The binder covered a surface of Paramecium hypoxanthine phosphoribosyltransferase where a helix and neighbouring strands presented hydrophobic side chains, bordered by charged and polar loops. Structures and mutational effects alike were computed, with nothing measured by experiment.

Target sequence: MNLIIKGKELQLYFSKEQLNNMVAKTANQISADYQEKHPIFIGVLNGAFMFMADLIRAVDPQLKFQIDFIKLCSYDGLGKQSTGIVKALSGLKNDIKGQHVIIIEDIIETGLTITAVMEEMKKLEPASIKLCACFLKTGRQKINIQPDYLCTEVEDKFIIGYGLDWDEYGRGLDQLYYIQ

Starting minibinder: HEEEEREEERENQRRNLQELLEFFRELIEEDRRAGGGEDAAFDKNELQVLERVVEDLERELAEQEQ

Co-folded model of the target and the binder:
Amino acid sequence: MNLIIKGKELQLYFSKEQLNNMVAKTANQISADYQEKHPIFIGVLNGAFMFMADLIRAVDPQLKFQIDFIKLCSYDGLGKQSTGIVKALSGLKNDIKGQHVIIIEDIIETGLTITAVMEEMKKLEPASIKLCACFLKTGRQKINIQPDYLCTEVEDKFIIGYGLDWDEYGRGLDQLYYIQ
Amino acid sequence: HEEEEREEERENQRRNLQELLEFFRELIEEDRRAGGGEDAAFDKNELQVLERVVEDLERELAEQEQ
Repeated sequence: MNLIIKGKELQLYFSKEQLNNMVAKTANQISADYQEKHPIFIGVLNGAFMFMADLIRAVDPQLKFQIDFIKLCSYDGLGKQSTGIVKALSGLKNDIKGQHVIIIEDIIETGLTITAVMEEMKKLEPASIKLCACFLKTGRQKINIQPDYLCTEVEDKFIIGYGLDWDEYGRGLDQLYYIQ
Repeated sequence: HEEEEREEERENQRRNLQELLEFFRELIEEDRRAGGGEDAAFDKNELQVLERVVEDLERELAEQEQ
């Protein structure tokens, strides 16, 4: 039975089981690549919480890691995005110089913000920066960016669930849905 | 010998879950200290997601401690 929100029927895109399988596969790839390294996972808040929690719970138990986050400040469209990113990066609890960073995003659409984040992060001199995304909308990209770890590509549809919300609805749904 | 390895893996998983739980609990506490309004780090929907993540982690940790 499909959910109805605001008079529109939500269609199932990925079940919880499908999401769990994708996340586990992605976690295994990270675990294999980082056996000899200690990653620091940096979540880009807000939407990445559910994915981040599931991903980190699924990595090899022997993997040693650190956890951190950034939250980009709102701006009114007149401020500099690089200033807000620098401020967000100053909030990291861990010094990333010489560290192997994995950025965790829920979804990449245009690629503009995450590319700017990675550029500013490079100035902090980490040993490596890799991007892990749960979803990639390839039809919306303004910058050609390929995540180093990706659960799946998604169609250019309005997607709800698994941390993605619609006007305060759907963020806590544990499955992914779309609206036609 | 194999039993010792399995116990070590369970302890590592438990440690990893505890660290993740503490991380998300700290995020919620920082938002509570901000007191809402313009200085709040998270809106209502974000707090609902955070609280659900914490509840799921607490449940999983309790199951592994059995």

The binder met this surface with two helices and their connecting loop. Each design was made from the best one so far, the parent, and compared with it.

Once leucine 20 to arginine was made in the first helix, the predicted interaction was severely undermined. Leu20 had rested against the target's Ala53, Ile56, Arg57 and Ile67, and the variant could not be placed reliably. A positive charge probably suited neither this greasy patch nor the neighbouring arginine.

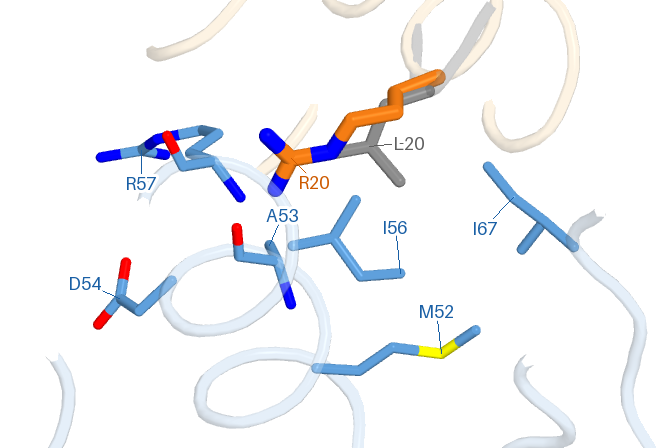
Leucine 20 to arginine, overlaid on the parent's pose, with the old side chain gray, the new one orange and target residues, including Ile56, Arg57 and Ile67, blue. These views use one predicted model apiece and draw its polar contacts as dashes; the description keeps to bonds found in a majority of the models.

Against the target, the valine 49 to leucine design was predicted to perform on par with the parent. Both residues, in the second helix, touched the target's Phe49, Met50 and Arg171. The extra carbon apparently fitted without adding much, and valine stayed.

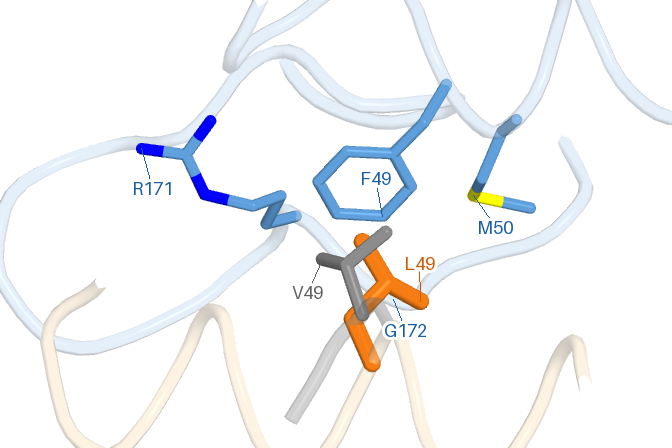
Valine 49 to leucine, with target Phe49, Met50 and Arg171.

With alanine 41 to tyrosine in the loop, modelled binding held steady. The backbone kept its hydrogen bond to target Lys71, and the ring added packing against Phe69 and Lys71. Binder Val53 meanwhile lost touch with target Phe49 and Met50, perhaps offsetting the gain. Alanine was retained.

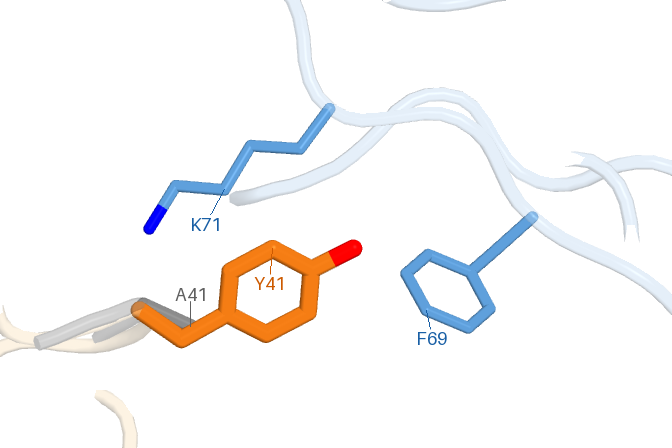
Alanine 41 to tyrosine, with target Phe69 and Lys71.

When it came to phenylalanine 23 to aspartate in the first helix, predicted binding got worse. The ring had lain across the target's Met52, Ile67, Asp68 and Phe69, and the variant had no dependable docked position. A short carboxylate was probably costly to bury on this largely nonpolar surface.

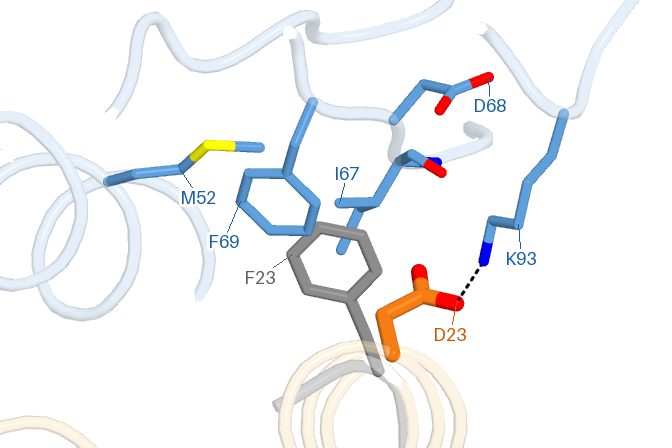
Phenylalanine 23 to aspartate, with target Met52, Ile67, Asp68 and Phe69.

Once glutamate 60 to proline was introduced in the second helix, the computed interaction weakened. Glu60 had formed a salt bridge with target Arg57, whereas the variant's placement was uncertain. Proline removed the charge and, lacking a backbone NH, may also have disrupted the helix.

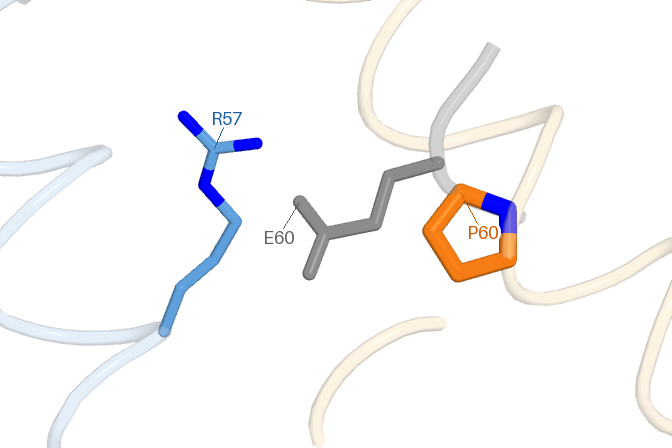
Glutamate 60 to proline, with target Arg57.

The glutamine 13 to lysine design, altered in the first helix, was predicted to outperform the parent. Glutamine had only grazed target Pro61. Lysine packed against it and hydrogen-bonded to the backbone of Arg57, plausibly helped by its longer reach. Binder Glu46 also switched its salt bridge from target Lys71 to Arg171, so the benefit may not have been purely local. This design became the parent.

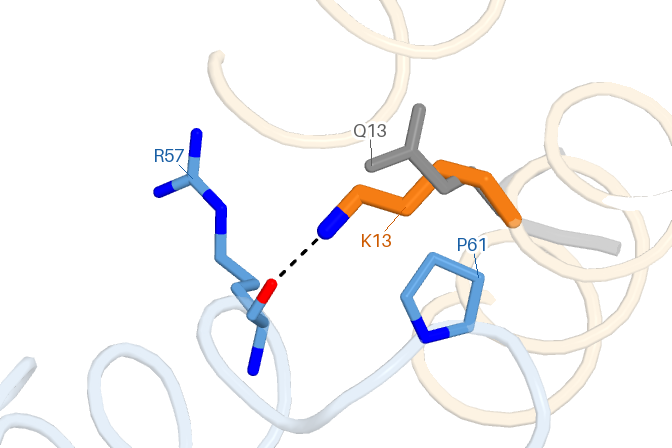
Glutamine 13 to lysine, with target Arg57 and Pro61.

With valine 49 to leucine on this new parent, predicted binding was essentially unchanged. Leucine kept the contacts with target Phe49 and Met50 and exchanged Gly172 for Arg171. Either aliphatic residue seemed adequate, and the mutation was set aside.

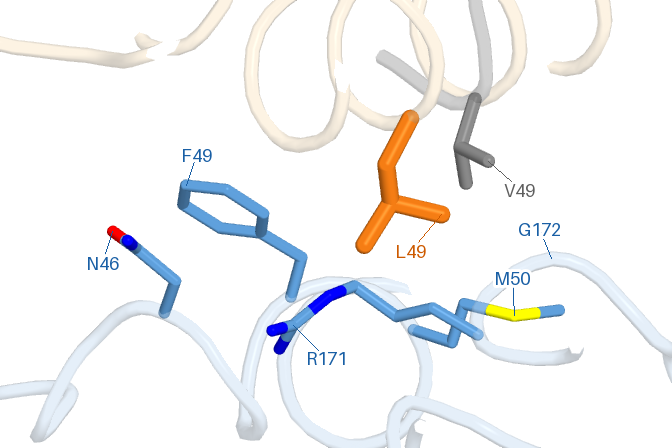
Valine 49 to leucine in the Lys13 background, with target Phe49, Met50, Arg171 and Gly172.

For leucine 27 to glutamate in the first helix, modelled binding got worse. Glutamate gained a salt bridge to target Lys71 but gave up leucine's packing on Leu45 and Phe69. Nearby, binder Phe23 and Phe24 lost contact with target Met52 and Ala53, respectively. The ion pair apparently could not repay the lost hydrophobic contact.

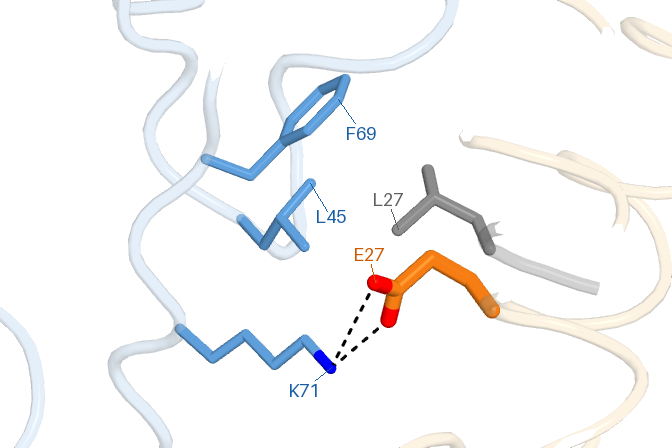
Leucine 27 to glutamate, with target Leu45, Phe69 and Lys71.

Once glutamate 19 to glutamine was made in the first helix, the predicted interaction was strengthened. Glutamate had scarcely reached the target's Phe65 and Ile67, while glutamine packed on Phe65 and hydrogen-bonded to its backbone. An amide can donate a hydrogen bond to a backbone carbonyl, which a charged carboxylate cannot, and this probably explained the gain. Gln19 joined Lys13 in the parent.

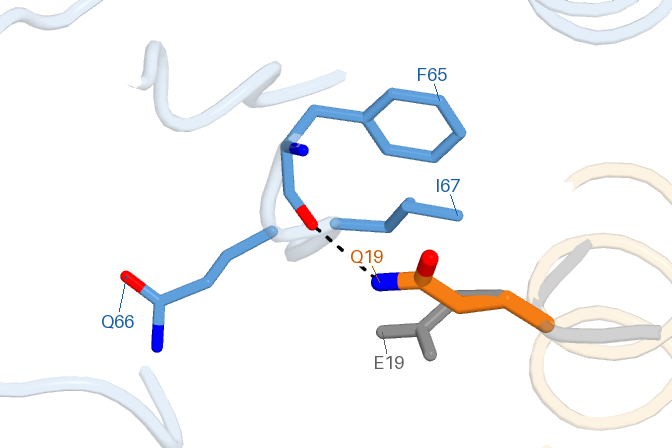
Glutamate 19 to glutamine, with target Phe65, Gln66 and Ile67.

A design combining glutamine 19 to histidine with leucine 50 to tyrosine was predicted to perform far worse than the parent. Gln19 had engaged target Phe65, and Leu50, in the second helix, had packed on target Phe49. The variant gave no trustworthy arrangement. Histidine may have missed the backbone bond, or tyrosine may have crowded the interface, but their effects could not be separated.

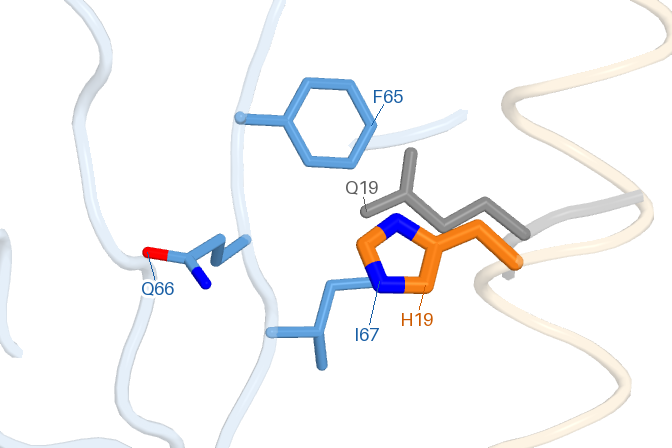
Glutamine 19 to histidine, with target Phe65, Gln66 and Ile67.

With phenylalanine 23 to valine, computed binding held level. Valine still touched target Ile67 and Phe69 but no longer Met52 or Asp68. Binder Phe24 picked up contact with Phe69, possibly compensating. Set beside the aspartate result, this suggested that nonpolar character mattered more than the ring. The parent kept phenylalanine.

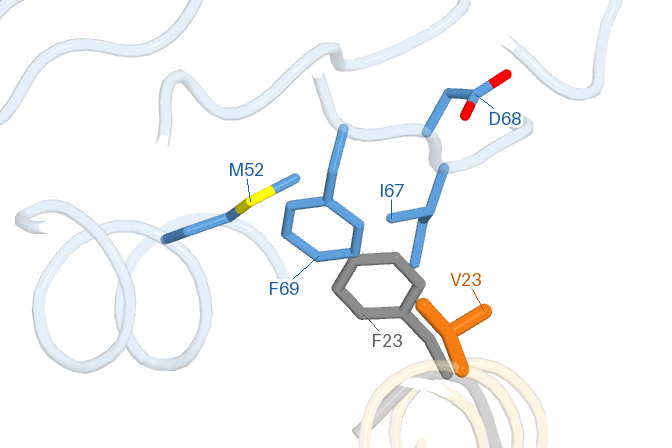
Phenylalanine 23 to valine, with target Met52, Ile67, Asp68 and Phe69.

As for phenylalanine 23 to tryptophan, predicted binding got much worse. The indole touched target Ile67, Asp68 and Phe69 but not Met52, a contact valine had also lost without penalty. Binder Val49 came away from target Phe49 as well. The larger ring may have shifted the binder's seating, although the contacts alone did not explain so large a drop.

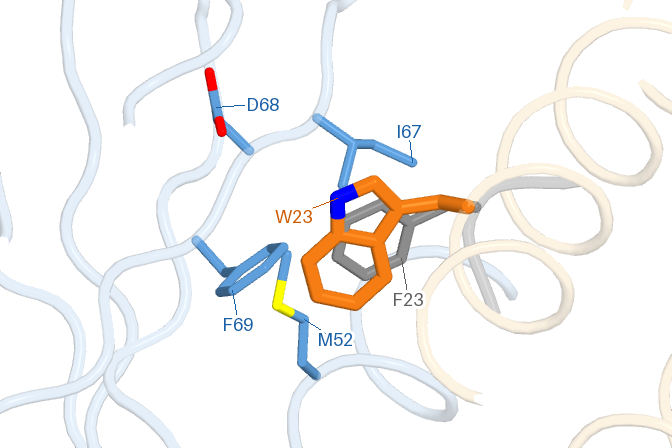
Phenylalanine 23 to tryptophan, with target Met52, Ile67, Asp68 and Phe69.

Once asparagine 16 to leucine was made in the first helix, the modelled interaction was preserved. Asparagine had hydrogen-bonded to the backbone of target Pro61 and Leu63 and packed on Phe65. Leucine lost those bonds but packed on Arg57 as well as Phe65, apparently an even trade. Asparagine remained.

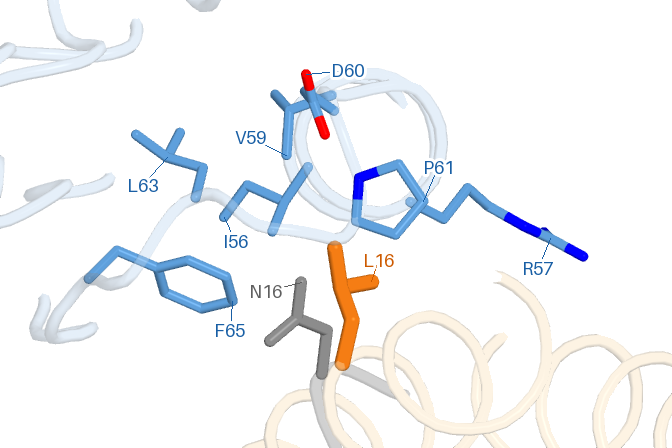
Asparagine 16 to leucine, with target Arg57, Pro61, Leu63 and Phe65.

The design pairing aspartate 43 to threonine in the loop with asparagine 45 to serine in the second helix was predicted to perform better than the parent. Asp43 had sat near the like charge of target Glu168, whereas threonine packed against it and formed a hydrogen bond. Asn45 had bonded to the Glu168 backbone, while serine hydrogen-bonded to and packed against both Glu168 and Arg171. Relieved repulsion and well-placed hydroxyls were plausible causes, though neither mutation was tested alone. Both were carried forward.

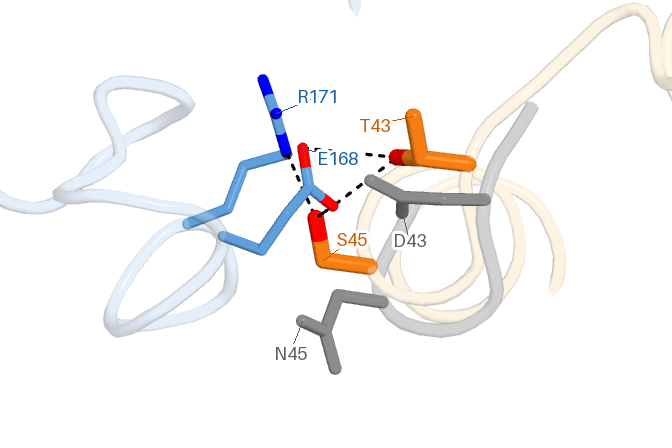
Aspartate 43 to threonine and asparagine 45 to serine, with target Glu168 and Arg171.

With glutamate 5 to arginine, early in the first helix, predicted binding stayed about the same. Neither residue made lasting contact with the target, which probably left the charge reversal little to act on. It was not adopted.

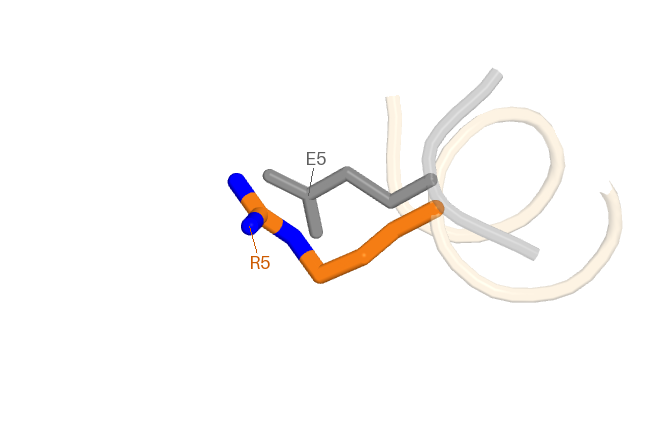
Glutamate 5 to arginine, with no target residue near enough to draw.

When it came to glutamate 46 to methionine in the second helix, computed binding stayed where it was. Methionine lost the hydrogen bond to target Asn46, kept the packing on Asn46 and Arg171, and reached Phe49. Binder Ala41 also lost its backbone bond to target Lys71. Added packing seemed to balance the polar losses, and glutamate was kept.

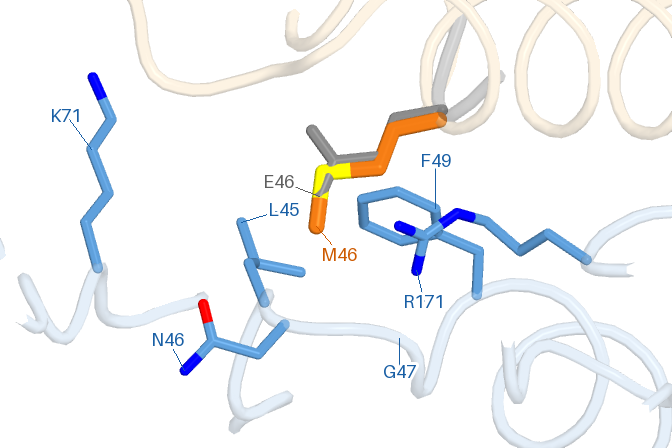
Glutamate 46 to methionine, with target Asn46, Phe49, Lys71 and Arg171.

Once lysine 13 to tyrosine was made, the predicted interaction remained comparable to the parent's. Tyrosine only brushed target Arg57 and Pro61, losing lysine's backbone bond, while binder Leu17 regained contact with Arg57. The contacts did not fully explain the tie, which suggested that lysine's bond was not essential. Lysine stayed.

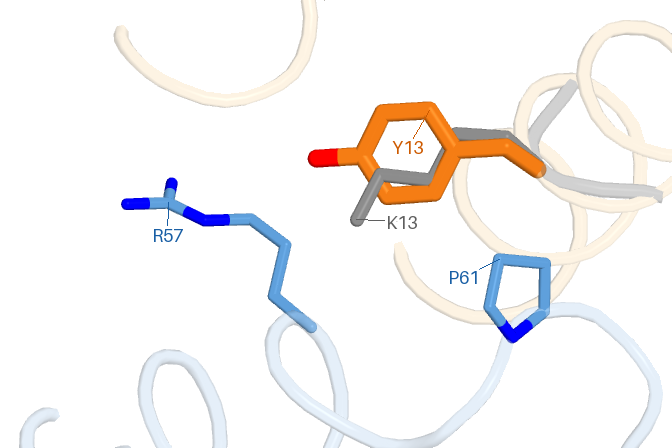
Lysine 13 to tyrosine, with target Arg57 and Pro61.

The best design overall therefore carried glutamine 13 to lysine, glutamate 19 to glutamine, aspartate 43 to threonine and asparagine 45 to serine. It was predicted to bind far better than the starting design, with a confidently modelled interface.

Final sequence: HEEEEREEERENKRRNLQQLLEFFRELIEEDRRAGGGEDAAFTKSELQVLERVVEDLERELAEQEQ

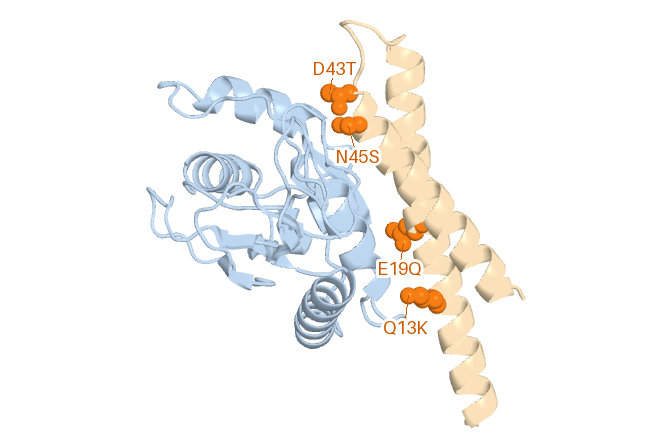
The final complex, with the target pale blue, the binder pale orange and the side chains differing from the start as orange spheres.

The predictions favored a hydrophobic centre, with binder Leu20, Phe23 and Leu27 covering the target's Ile56, Ile67 and Phe69, and Val49 and Leu50 lying against its Met50 and Phe49. Position 23 accepted phenylalanine or valine, and position 49 valine or leucine. Around that centre, they favored an amide at binder position 19 for the target's Phe65 backbone, lysine or tyrosine over glutamine at 13, and small hydroxyl residues at 43 and 45 together, facing target Glu168 and Arg171. Binder positions 16 and 46 tolerated either polar bonding or nonpolar packing, and Glu60 supplied a salt bridge to target Arg57. The changes to avoid, by these predictions, were the charged replacements at 20, 23 and 27, tryptophan at 23, proline at 60, and histidine at 19 combined with tyrosine at 50.